# Engineering an antibody Fv against Rickettsia felis ribonuclease 3

The target was the RNase III domain of ribonuclease 3 from Rickettsia felis.

Target sequence: FEKLEKLLGYSFKNKELLIEALSHPSLRQHHEYKDDKDYERLEFLGDAVLNLVVTEILFKNFANYNEGNLAKIRSYLVCKETICVVGTKLTLKDYIIMTHGEEVAGGRDNPNNIENATEALIAAIYLDSN

Starting Fv, numbered sequentially along each chain: VH: QVQLQESGPGLVKPSETLSLTCTVSGFSIDGFLWHWVRQAPGKGLEWLGVIVAQGLAFYNTPFTSRLTISVDTSKNQFSLKLSSVTAADTAVYYCARDDNYYLDHWGQGTLVTVSS VL: EIVLTQSPDFQSVTPKEKVTITCRASQSVDSLLHWYQQKPDQSPKLLIKHVSSPASGIPSRFSGSGSGTDFTLTINSLEAEDAATYYCQQSKGRRATFGQGTKLEIK

Modelled complex:
């Protein structure tokens, strides 16, 4: 994970948060991984953190835009397609931990998995840095 | 006074990359959206794309594979690159400032001709 | 994609007359519809924003109205300098689009 931390510009103090953020939900259905955490709860938190941070940036930097237009910019900046582009640039597909069945089904190239892991990673950084 | 000025080569060969820069004067590029719009001779306005100063760009659908819009905040500039051009890309290219989703300031436009 | 259709494409007009240009959207754009004027060999100029609000320095003879899908630009007493092409533009969609333009010429 040192290579990923270098790409992020952030080194985790709690590596368990990083591993959780990269753990695909398929792992919970496998007997060997049934009690392991997956990224879904971190994804939930990461969505809120991303929206808050982006909202603050828009509020401070786009003073002439009314609320309706700020919300439109925000929705575009935080949409799944945009998040997937970010996750792809981080090569996140190579770090997602998943079952063999999920991998054979194309899970590493699935945009939804990349998007979800990206949001979970945001939450992991938020929790580890505070 | 806000001023926008397009610059770049006026002649580009087919299959090459068209490259233009818009220089913004009179205030910072931050806090607004920035557009490229073109107009083929005798034709209407065609929206190409938009960028925020933070570097995220959005493109008109026909151009998603060929078009790159970028920003250099240290130079107060944003740029357009359109790859694999043909004669159909001959047009006047405008840069414009977006303030609350209308284009309140436009550059003078620059004609780019795609010809052998 | 939101398509804007202007009418007419072309109109030859007499000074001092009232001119009406329409813009129809393929789906509602709420009030996110703007008008531009482009004189020959010039850049477009913002004329009306958000349906009915004139841009700074726009003569009072220009007005806009409409909502949803149907919009109108009105020039109440045409002047010779108003010979230009007029475009509507929507900003409701993620991708901006322009109408095809309406060219006004002086008789």

All structures and effects on binding described here were predicted by computation, and none was measured in a laboratory.

## 1. Light R95K

Light R95K was predicted to be harmless but no improvement, so the starting design remained the incumbent. The arginine, in CDR-L3, had no consistent target contact, and the lysine, also positively charged, only grazed target Y76.

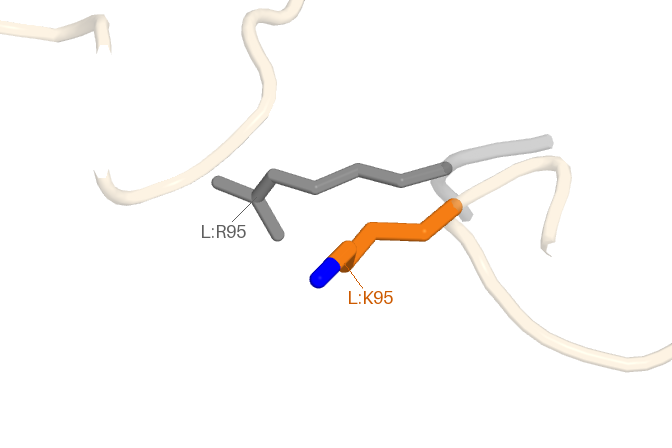
Light R95K, with the old side chain gray and the new one orange; target residues, blue in other close-ups, are too distant to appear. Each close-up shows one of several predicted models, with close polar atoms joined by dashes; the description keeps to bonds found in a majority of the models.

## 2. Light R94N

Light R94N scored about level with the incumbent and was set aside. In CDR-L3, the arginine had rested against target Y76, whereas the shorter, neutral asparagine lay against target K72 and hydrogen-bonded to its backbone.

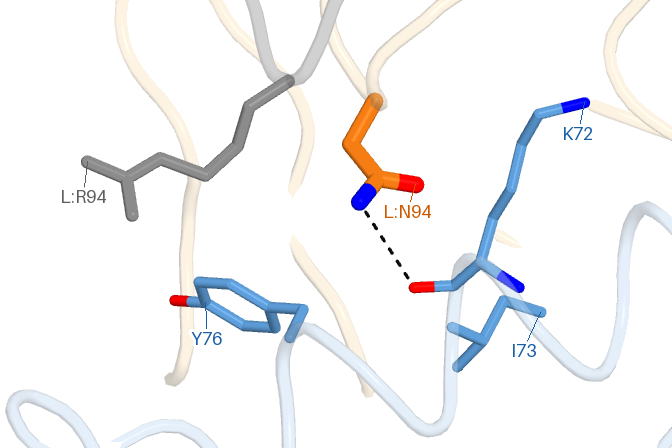
Light R94N beside target K72, I73 and Y76.

## 3. Heavy Y101F

Heavy Y101F was expected to enhance affinity, and this mutant became the incumbent. The CDR-H3 tyrosine had contacted target Y65, N69, K72 and I73. Phenylalanine kept the last three and exchanged Y65 for Y76. In this pose, a ring without a hydroxyl may have sat more comfortably beside the largely nonpolar side chains of target I73 and Y76.

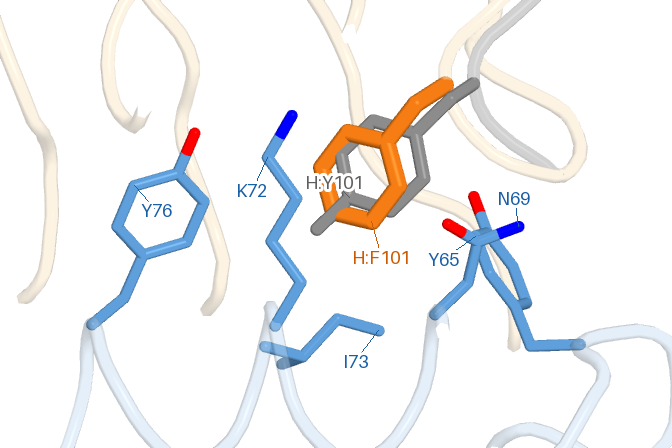
Heavy Y101F among target Y65, N69, K72, I73 and Y76.

## 4. Heavy N100D

Heavy N100D underperformed in silico and was discarded. The CDR-H3 asparagine had hydrogen-bonded to target N69 and to the backbone of target N64 and N66. Aspartate bonded to N66 and N69 but no longer to N64, and heavy L33 lost its packing against target F62 and I73. The two side chains are nearly the same shape, so the likely cost was placing a negative charge against uncharged target residues.

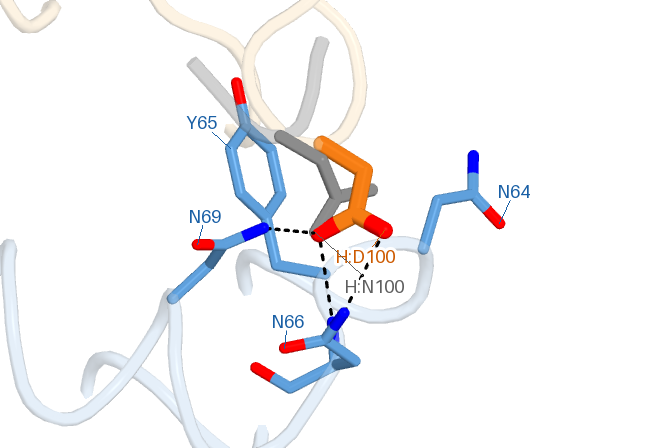
Heavy N100D beside target N64, Y65, N66 and N69.

## 5. Light R94N

Light R94N, now tested alongside heavy F101, was neutral by the score and was not kept. Both arginine and asparagine leaned on target Y76 and hydrogen-bonded to it through their own backbone, an interaction that needs no particular side chain.

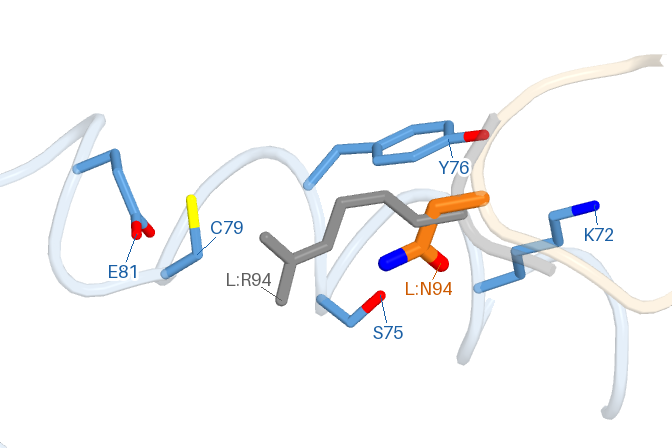
Light R94N near target K72, S75, Y76, C79 and E81.

## 6. Heavy F58L

The calculation neither favored nor disfavored heavy F58L, and the incumbent stood. Leucine preserved this CDR-H2 position's contact with target Y76, suggesting that a nonpolar side chain could serve without being aromatic.

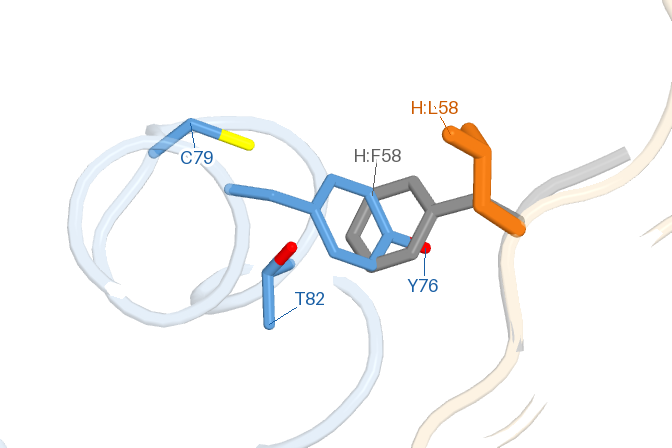
Heavy F58L near target Y76, C79 and T82.

## 7. Heavy L56F

Heavy L56F was slightly superior by the score and joined heavy Y101F in the incumbent. The CDR-H2 leucine had touched only target L77, while phenylalanine spanned target Y76, L77 and T82. The larger ring plausibly covered this helical surface more fully. Elsewhere, light R95 gained a salt bridge with target E81.

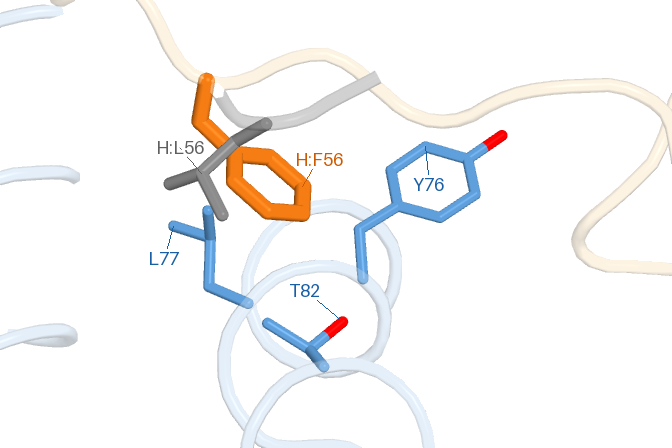
Heavy L56F beside target Y76, L77 and T82.

## 8. Heavy F101L

Heavy F101L left predicted affinity about unchanged and was not adopted. Leucine retained the phenylalanine's contacts with target N69, K72 and I73 but did not reach Y76. The ring's contact with that tyrosine therefore appeared dispensable.

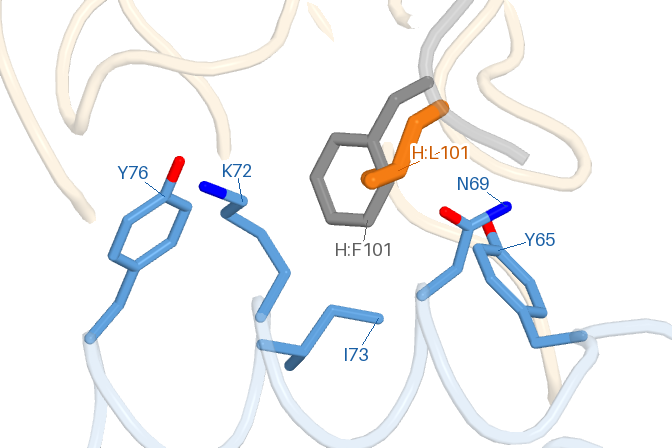
Heavy F101L among target Y65, N69, K72, I73 and Y76.

## 9. Heavy N100T

Heavy N100T matched the incumbent in silico without displacing it. Threonine gave up the asparagine's hydrogen bonds to target N64, N66 and N69. Instead it nestled against target N64 and Y65, bonding to Y65 through its own backbone. Tolerance of this uncharged replacement suggested that aspartate had suffered more from its charge than from a missing hydrogen bond.

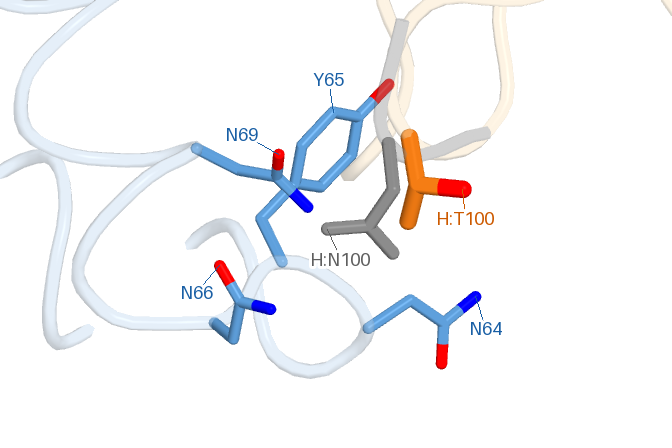
Heavy N100T beside target N64, Y65, N66 and N69.

## 10. Light R94N

With heavy F56 in place, light R94N was again predicted to be harmless, with no gain to carry forward. Asparagine lost the arginine's contact with target C79 but maintained both the packing and the backbone hydrogen bond with target Y76.

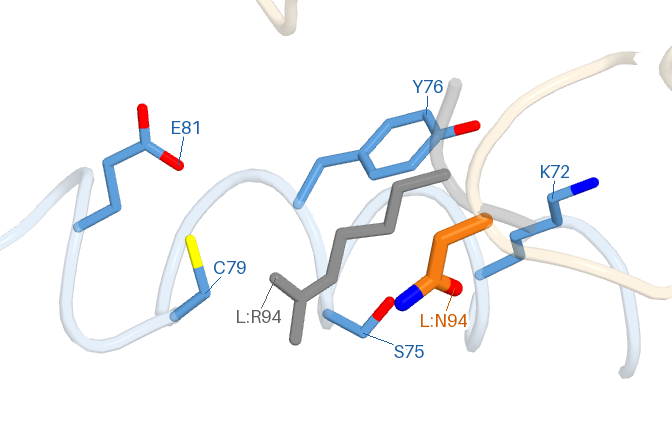
Light R94N with target K72, S75, Y76, C79 and E81.

## 11. Light R94S

Light R94S made no appreciable difference to the score, so the arginine stayed. Serine also relinquished target C79 while holding both interactions with target Y76. Neither length nor positive charge seemed necessary here.

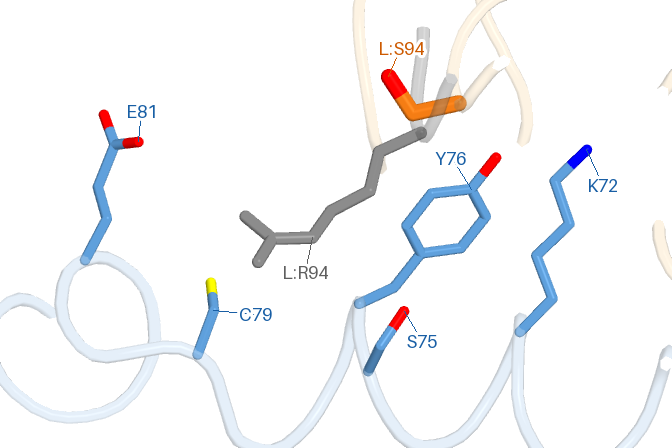
Light R94S near target K72, S75, Y76, C79 and E81.

## 12. Heavy N100D

Heavy N100D, repeated on the incumbent carrying heavy F56, was expected to reduce affinity and was dropped. Aspartate again hydrogen-bonded to target N66 and N69 but lost the bond to the target N64 backbone, and heavy L33 again parted from target F62 and I73. The remaining bonds may not have repaid the cost of stripping water from a carboxylate.

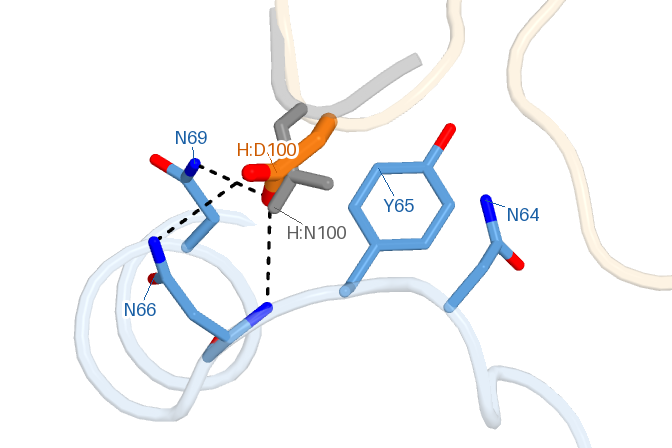
Heavy N100D with target N64, Y65, N66 and N69.

## 13. Heavy F58I

Heavy F58I performed about as well as the incumbent in the calculation and was not retained. Isoleucine sat against target Y76, as phenylalanine and leucine had, which pointed to a tolerance for different hydrophobic shapes.

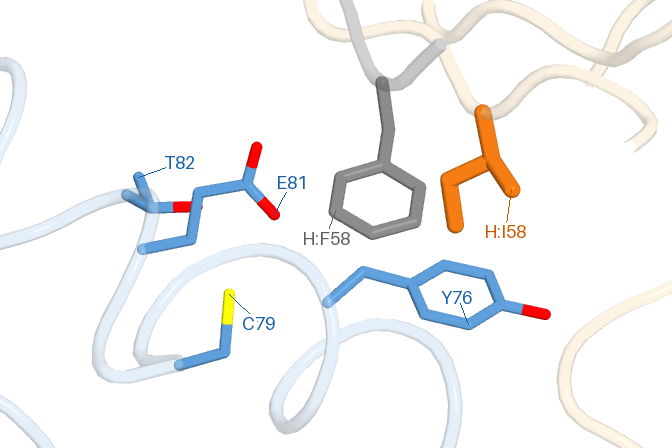
Heavy F58I near target Y76, C79, E81 and T82.

## 14. Heavy D99Y

Heavy D99Y was predicted to be neutral, leaving the incumbent in place. Both residues at this CDR-H3 position only brushed target N64 and Y65. Neighboring heavy N100 lost its bonds to the target backbone, while heavy F32 gained contact with target Y65.

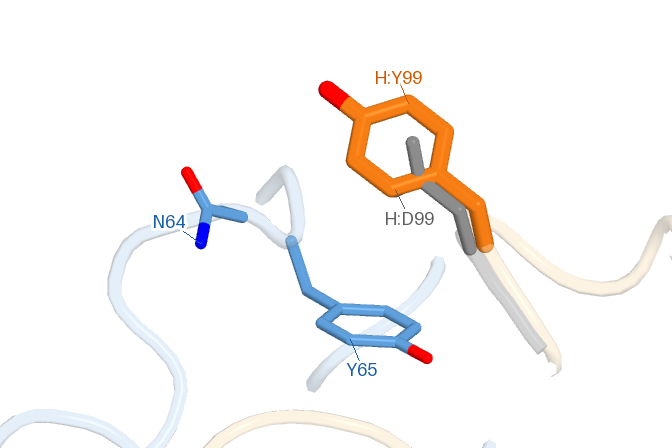
Heavy D99Y beside target N64 and Y65.

## 15. Heavy F101Y

Heavy F101Y outperformed the incumbent in silico by a wide margin and replaced it. Phenylalanine had contacted target N69, K72, I73 and Y76, whereas the restored tyrosine lay against target G68 and K72.

The modelled interface also rearranged well beyond the mutation. Heavy D30, in CDR-H1, gained hydrogen bonds to target N64 and Y65. Heavy L33 lost its backbone bond to target Y65, and both it and heavy V52 left target F62. The new hydroxyl made no hydrogen bond to the target, so local contacts did not explain the gain, which may have come from the altered pose. Phenylalanine had been favored alongside heavy L56 and tyrosine alongside heavy F56, suggesting that the two positions were coupled.

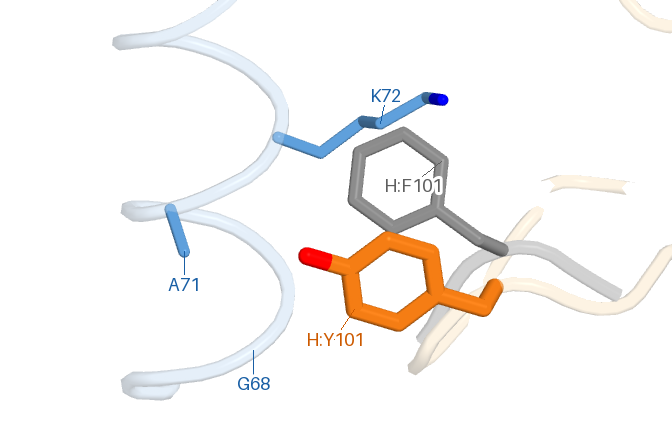
Heavy F101Y near target G68, A71 and K72, with the previous binder superimposed on the new pose.

## The final design

Mutant 15 was the best design overall: VH: QVQLQESGPGLVKPSETLSLTCTVSGFSIDGFLWHWVRQAPGKGLEWLGVIVAQGFAFYNTPFTSRLTISVDTSKNQFSLKLSSVTAADTAVYYCARDDNYYLDHWGQGTLVTVSS VL: EIVLTQSPDFQSVTPKEKVTITCRASQSVDSLLHWYQQKPDQSPKLLIKHVSSPASGIPSRFSGSGSGTDFTLTINSLEAEDAATYYCQQSKGRRATFGQGTKLEIK

The two mutations at heavy position 101 cancelled, leaving heavy L56F as the only difference from the start. The final design was nevertheless far superior to the starting one by the score, although its interface was predicted with only moderate confidence.

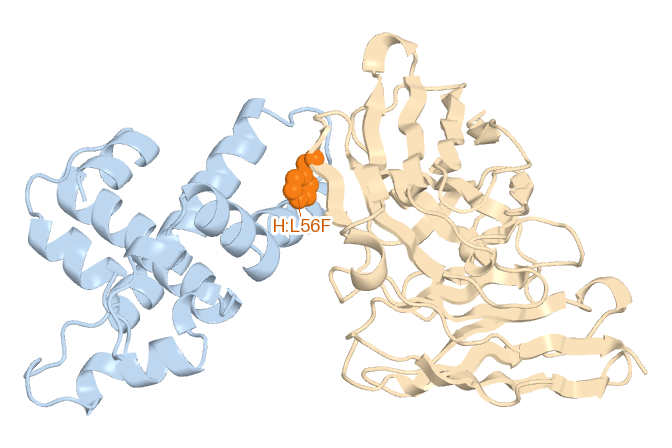
The final complex, with the target pale blue, the binder pale orange and the side chain introduced by heavy L56F as orange spheres.

## What the target wants from a binder

The predictions favored phenylalanine at heavy 56, against target Y76 and L77, paired with tyrosine at heavy 101, against target G68 and K72. These positions are best judged together, since the preferred ring at 101 depended on the residue at 56.

In the final model, nonpolar heavy L33, V50, V52 and F58 covered the helical surface around target I73 and Y76. Polar heavy D30, Q54 and D99 supplied hydrogen bonds to the target stretch from N64 to N69. The light chain held target K72 through the backbone of S91 and G93, and target E81 through R95.

Heavy 58 accepted leucine or isoleucine, and light 94 accepted smaller polar residues, though both were tested before the pose changed. At heavy 100, the calculations favored an uncharged polar side chain, either asparagine or threonine. Aspartate there was the mutation to avoid, being predicted harmful in both backgrounds tested.